Target, an archaeal type IV restriction endonuclease Mrr domain-containing protein: MDVLKFHNPNEFPYEAFVERRVSEHFQNAGYEVSTEIAFLDLHFKSAGKGGEWRIECKGETSSIGVDFNTGIGQILKRMDDENSNYALALPETQKFRRQTKQIPPAVRKKLKLYWIWVNEKGDIKIENP

Starting minibinder, 63 residues: NFLRIPPDLTLREAVQEMVRQIREHFAKLREKVGPEAAAFLDRLEDLSIAEDFREIAPKYANN

Co-folded model of the target and the binder:
């Protein structure tokens, strides 16, 4: 009898792990969760200082390229407020680091598009545009 | 290619117009194919946005 092998979706590098750690980071930093934008993974607001964050989270799947591209599409659809910070939150893997090279730094800067890296330990690094 | 984006827009404006045109295109597709394909078309729309963004963004990077 074969032992069934499961990926634990709550562990690194899966999306649930990424989303949980990013949510914990922003809430520990004093941001409030907002639900006013439907189907956005994470929406955080801080009155008058940290600003507003609109974040899509991605994790590893069978097709990293497709997942990265859908994440880009999802965040671009929400880029309707010049005062918001926009981010794609990703597990810190070589595969995802390669995918981010599709977006030139100058483009990221003009769009205020951040990468939020979540490593295996759950540490957060925010890569400014 | 159905995108018609004015060349003198800022990058943010060009992205917003690109998204608007793609959403309009996919709204027509949803009307034609019906609601059973909605999740599939939502995924294709996101991928279309990402692909076209990569094509157009360099053209507007210095605007």
């Amino acid at each position: 009898m074969d032992v069934l092998k499961f990926h634990n979706p709550n562990e690194f590098p899966y999306e649930a792990f990424v989303e949980r750690r990013v949510s914990e980071h922003f809430q520990n930093a004093g941001y409030e969760v907002s639900t006013e934008i439907a189907f956005l993974d994470l929406h955080f607001k801080s009155a008058g200082k940290g600003g507003e964050w609109r974040i899509e989270c991605k994790g590893e799947t069978s097709s990293i390229g497709v997942d990265f591209n859908t994440g880009i599409g999802q965040i671009l659809k929400r880029m309707d407020d010049e005062n918001s910070n926009y981010a794609l939150a990703l597990p810190e893997t070589q595969k995802f680091r390669r995918q981010t090279k599709q977006i030139p730094p100058a483009v990221r800067k003009k769009l205020k598009l951040y990468w939020i890296w979540v490593n295996e330990k759950g540490d957060i690094k925010i890569e400014n545009p | 290619n159905f995108l018609r984006i004015p060349p003198d827009l800022t990058l943010r404006e060009a992205v917003q117009e690109m998204v608007r045109q793609i959403r309009e295109h996919f709204a027509k597709l949803r009307e034609k194919v019906g609601p059973e394909a909605a999740a599939f078309l939502d995924r294709l729309e996101d991928l279309s946005i990402a692909e076209d963004f990569r094509e157009i963004a360099p053209k507007y990077a210095n605007n």

The site was a largely helical surface of the target, running from V66 to K77 and from Q102 to L111, with the M79–E82 loop at one edge. Two binder helices lay across it. All structures here were computer models, and every effect on binding was predicted from them rather than measured.

## Variant 1: D46→G

Predicted affinity fell with D46→G. In the binder's second helix, D46 had rested against target T70 and formed a salt bridge with K77. Glycine can do neither and tends to loosen helices, which may explain why this variant could not be placed reliably on the target.

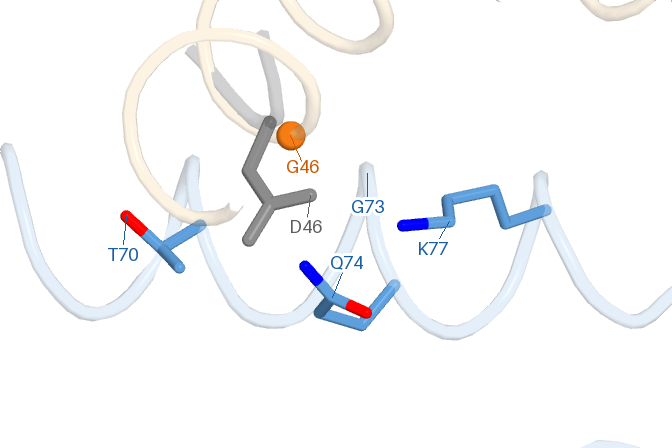
D46→G near target T70, G73, Q74 and K77, with the old side chain gray, the new one orange and target residues blue. The close-ups each come from a single predicted structure, whose polar contacts are dashed; only those that persist from model to model count as bonds in the text.

## Variant 2: A57→L

Computed binding went up with A57→L, and the replacement was kept. Both residues touched target V107 from late in the second helix, but leucine probably covered more of that nonpolar side chain.

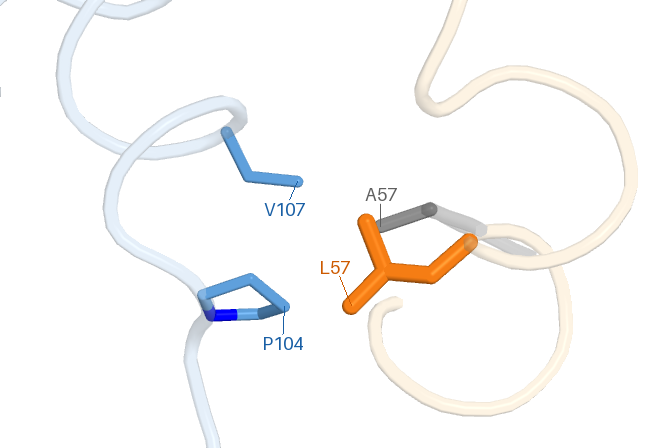
A57→L beside target P104 and V107.

## Variant 3: R12→M

R12→M lowered predicted affinity sharply. From the first helix, arginine had lain against target E82 and L111 and hydrogen-bonded to the L111 backbone. Methionine gave no dependable model of the complex, perhaps because its slender chain offered neither that bond nor a broad, flat surface.

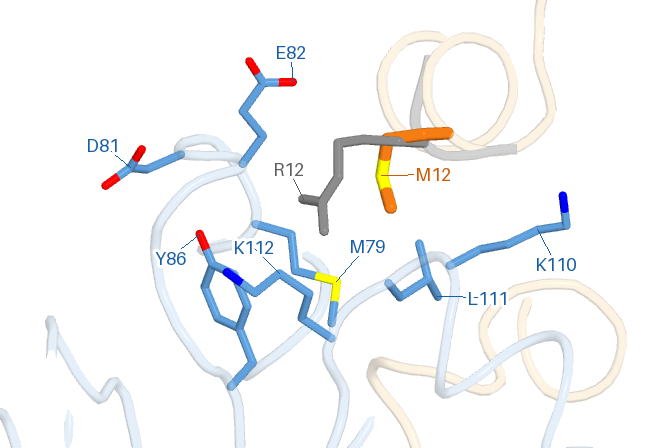
R12→M, overlaid on the earlier design's pose, near target M79, E82 and L111.

## Variant 4: R54→F

With R54→F, predicted affinity rose greatly. This second-helix arginine had hydrogen-bonded to target N69 and Q102. Phenylalanine gave up both bonds but stayed against Q102 and reached I103, suggesting that nonpolar packing was worth more here. It joined L57 in the best design so far.

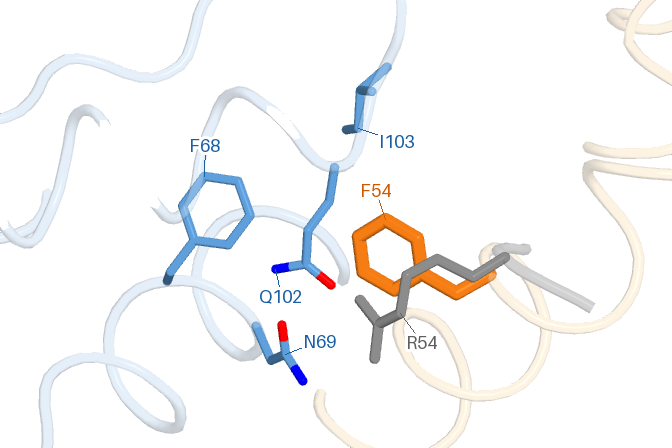
R54→F among target F68, N69, Q102 and I103.

## Variant 5: A50→V

A50→V sent computed binding far down. Valine met target N69 and I72 from the middle of the second helix, as alanine had, but binder V19, D46 and L47 lost contact with target L76, T70 and N69, respectively. A branched side chain with no compensating polar bond may have disturbed the fit.

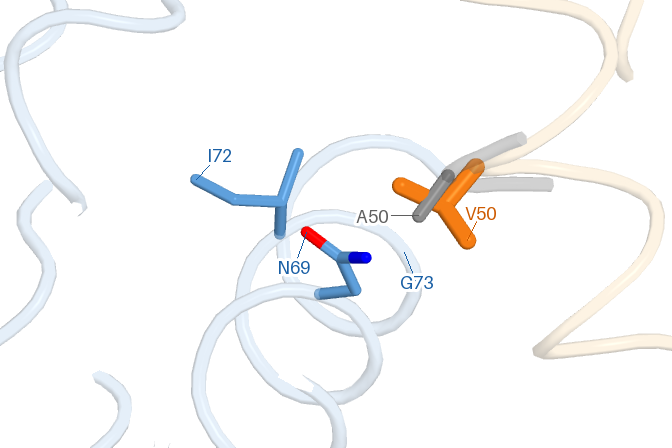
A50→V facing target N69, I72 and G73.

## Variant 6: V19→E

A large fall in predicted affinity followed V19→E. Valine in the first helix had packed against target L76 and K77, whereas glutamate held only L76 and formed no salt bridge with the lysine. A polar group was probably costly against the leucine.

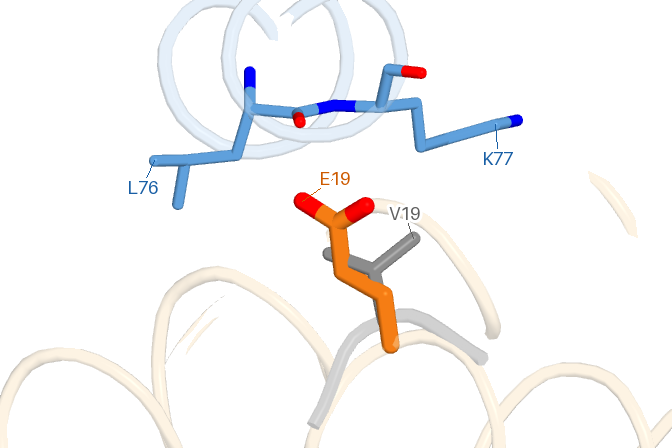
V19→E beside target L76 and K77.

## Variant 7: A61→K

Computed binding dropped steeply with A61→K, at the end of the second helix. The backbone hydrogen bond to target K110 survived, and binder R23 gained contact with K77, but binder R12 and V19 lost their packing on L111 and L76. Repulsion from K110 was possible, though the contacts gave no clear cause.

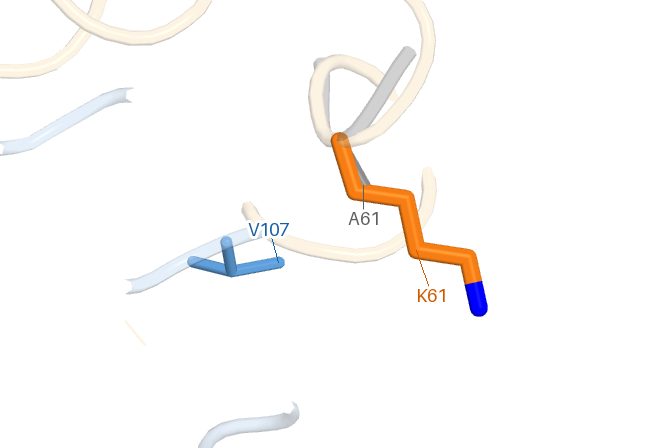
A61→K near target V107.

## Variant 8: R12→F

R12→F raised predicted affinity and was carried forward. The ring gave up arginine's hydrogen bond but retained target E82 and L111 and spread across M79, D80 and D81. Nearby, binder V15 gained contact with L76, while Q16 lost its bond to the M79 backbone. Given the result with methionine, a broad, flat shape seemed to matter more than hydrophobicity alone.

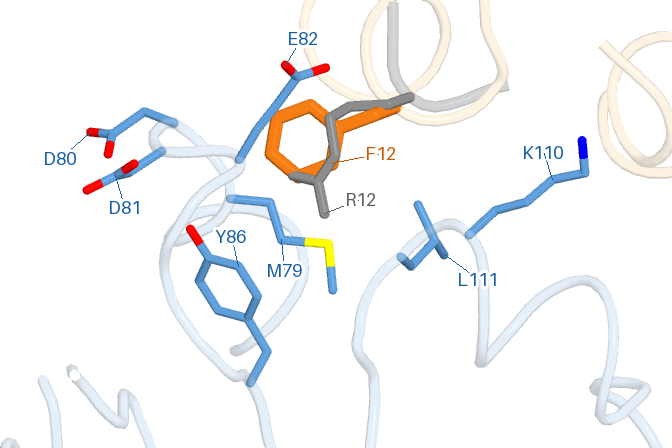
R12→F against target M79–E82 and L111.

## Variant 9: F53→V

Predicted affinity fell heavily with F53→V. From the second helix, phenylalanine had spanned target L76, I103 and L111, while valine reached only L76. Binder F54 picked up N69, but V19 lost L76 and D46 lost a hydrogen bond to Q74. The smaller side chain probably left the hydrophobic center underfilled.

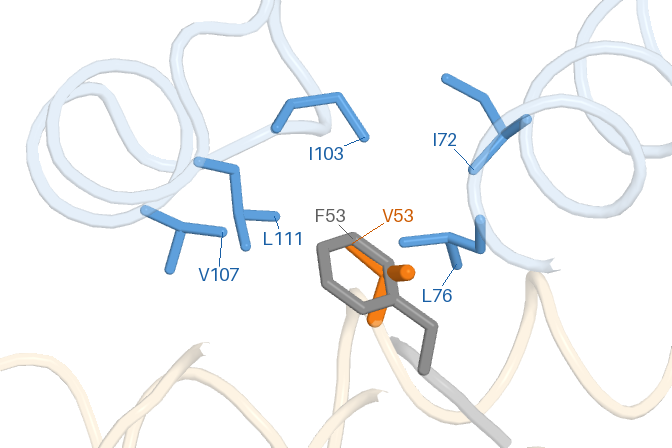
F53→V among target I72, L76, I103, V107 and L111.

## Variant 10: F12→W

F12→W left computed binding about the same. Tryptophan kept all of phenylalanine's target partners and added Y86. Binder Q16 regained its bond to M79 and D46 leaned on Q74, but V15 lost L76. The larger ring brought no net benefit, so F12 stayed.

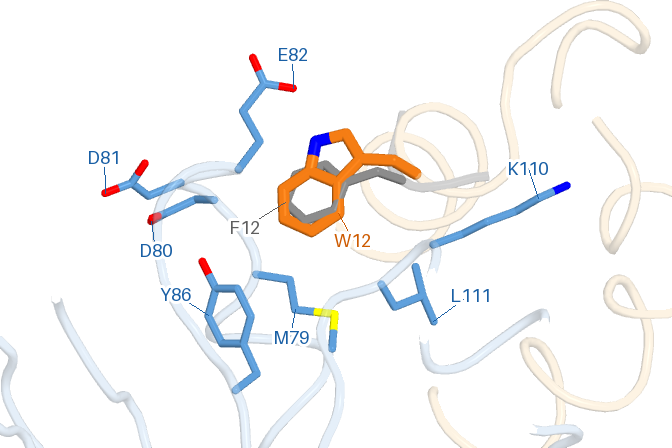
F12→W near target M79–E82, Y86 and L111.

## Variant 11: L47→P

Predicted affinity hardly moved with L47→P, and leucine was retained. It had packed on target N69 and T70, which proline only grazed. Neighboring D46 traded its Q74 hydrogen bond for packing on G73 and Q74. Proline usually strains a helix, so this tolerance was surprising, but it suggested that leucine's contacts contributed little.

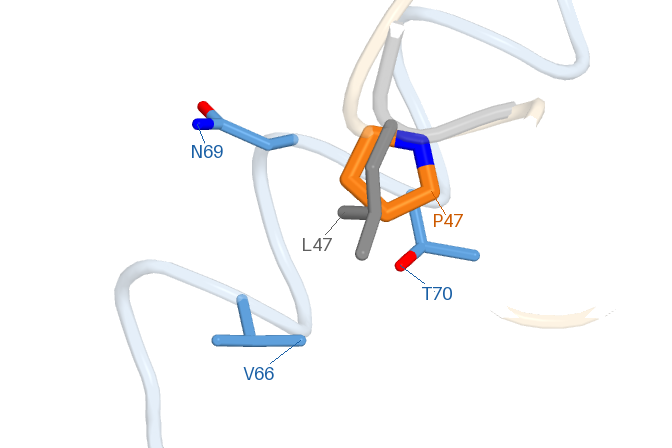
L47→P near target V66, N69 and T70.

## Variant 12: A50→T

A50→T made no clear difference to computed binding and was not adopted. Threonine preserved alanine's contacts with target N69 and I72 and added hydrogen bonds to the backbone of N69 and G73. Because it is shaped much like valine, those bonds may have offset the cost of branching.

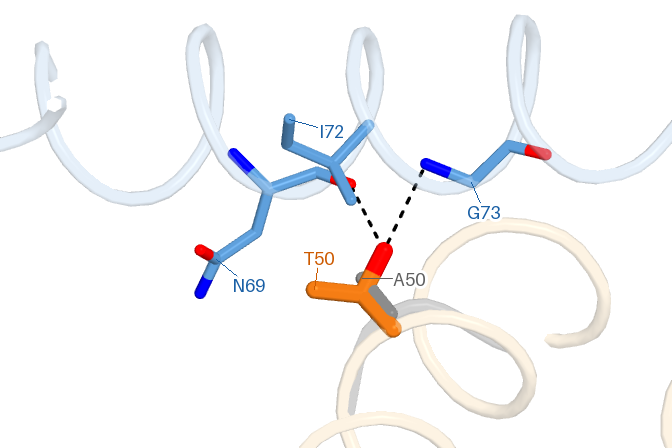
A50→T facing target N69, I72 and G73.

## Variant 13: V19→Q

With V19→Q, computed binding went down markedly. Glutamine touched target L76 and hydrogen-bonded to the backbone of L76 and K77, but valine's packing on K77 disappeared, as did binder V15's on L76. Since neutral glutamine and charged glutamate both fared poorly, length or polarity was a likelier problem than charge alone.

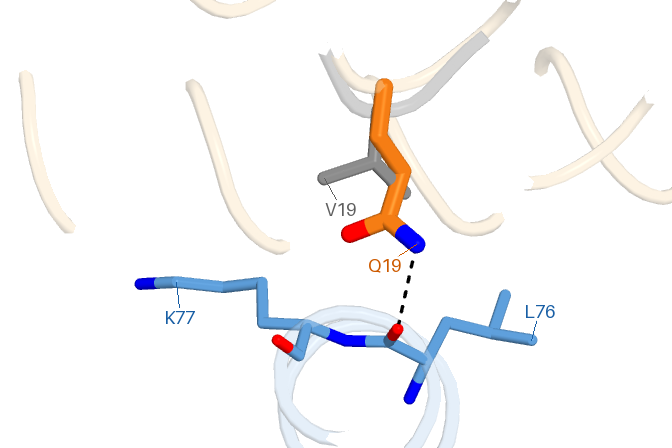
V19→Q beside target L76 and K77.

## Variant 14: L11→T

L11→T caused a large loss of predicted affinity. Leucine in the first helix had covered target V107, K110 and L111. Threonine no longer reached V107, although binder V15 gained contact with L111. The shorter, more polar residue probably shielded this hydrophobic patch less well.

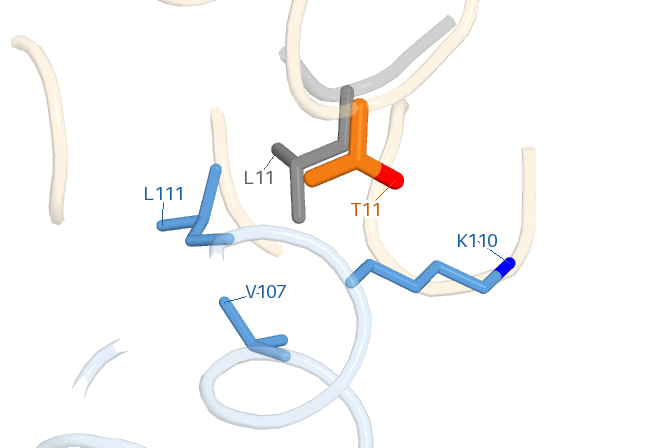
L11→T near target V107, K110 and L111.

## Variant 15: A50→G

Computed binding held roughly steady with A50→G, so alanine remained. Glycine merely brushed target N69, I72 and G73. Binder D46, L47 and F54 gained packing on Q74, V66 and F68, respectively, while F12 lost D81. Small adjustments by the neighbors may have made up for the missing methyl group.

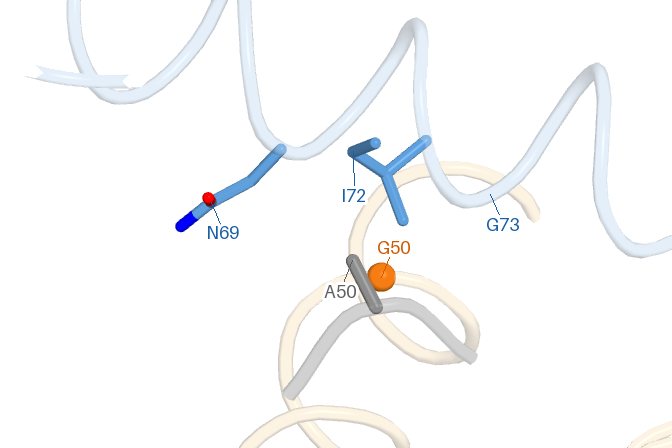
A50→G facing target N69, I72 and G73.

## Variant 16: P6→D

P6→D had little effect on predicted affinity and was left out. Neither residue made a lasting contact with the target from this binder loop, which probably explained the indifference.

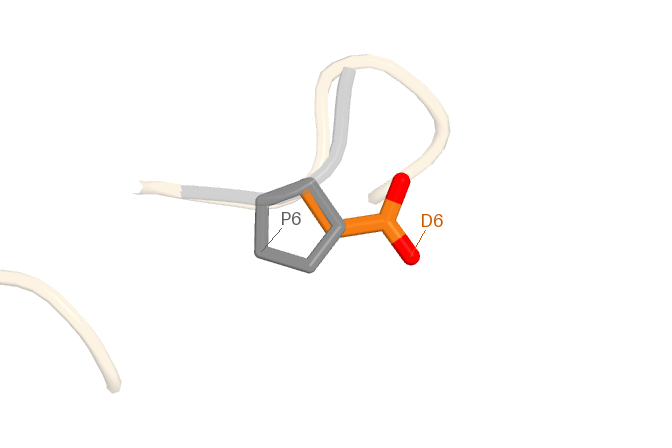
P6→D, with no target residue close enough to be drawn.

## Variant 17: Q16→F

After Q16→F, computed binding was essentially unchanged, and glutamine was kept. It had only skimmed target M79 and D80 from the first helix. Phenylalanine packed on D80, but a ring against a lone charged residue presumably buried little useful nonpolar surface.

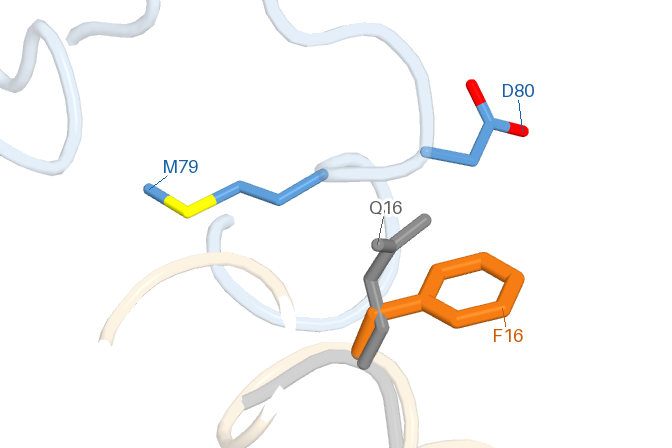
Q16→F near target M79 and D80.

## What the target favored

The best design overall combined A57→L, R54→F and R12→F. Its predicted affinity was far above that of the start, and its interface was modelled with confidence.

Final sequence: NFLRIPPDLTLFEAVQEMVRQIREHFAKLREKVGPEAAAFLDRLEDLSIAEDFFEILPKYANN

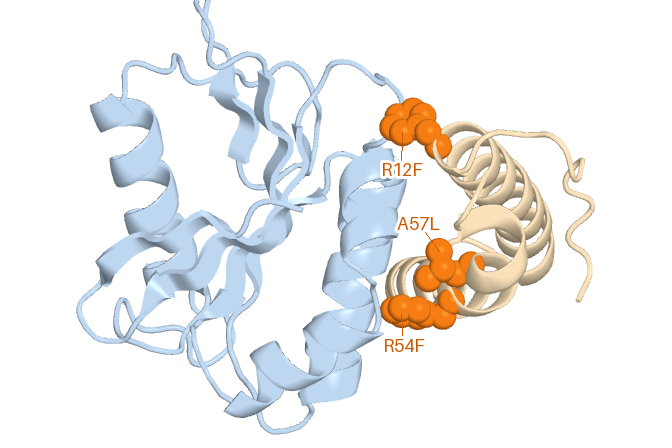
The final complex, with the target pale blue, the binder pale orange and the side chains that differ from the start as orange spheres.

The predictions favored hydrophobic coverage of target L76, I103, V107 and L111. On the binder, this meant a large ring at 53, leucine at 11 and 57, and compact, nonpolar valine at 19. Aromatic rings also suited position 54, against target Q102 and I103, and position 12, along the M79–E82 loop, where tryptophan matched phenylalanine. Binder D46 supplied a polar anchor, pairing with target K77 and Q74. Position 50 accepted alanine, glycine or threonine, and positions 6, 16 and 47 tolerated the single replacement tried at each.

The models argued against shrinking binder residues 11, 46 or 53, and against long polar side chains at 19, methionine at 12, valine at 50 and lysine at 61. Added hydrogen bonds did not by themselves raise predicted affinity; every gain came from a nonpolar side chain that appeared to fit its patch of the target better.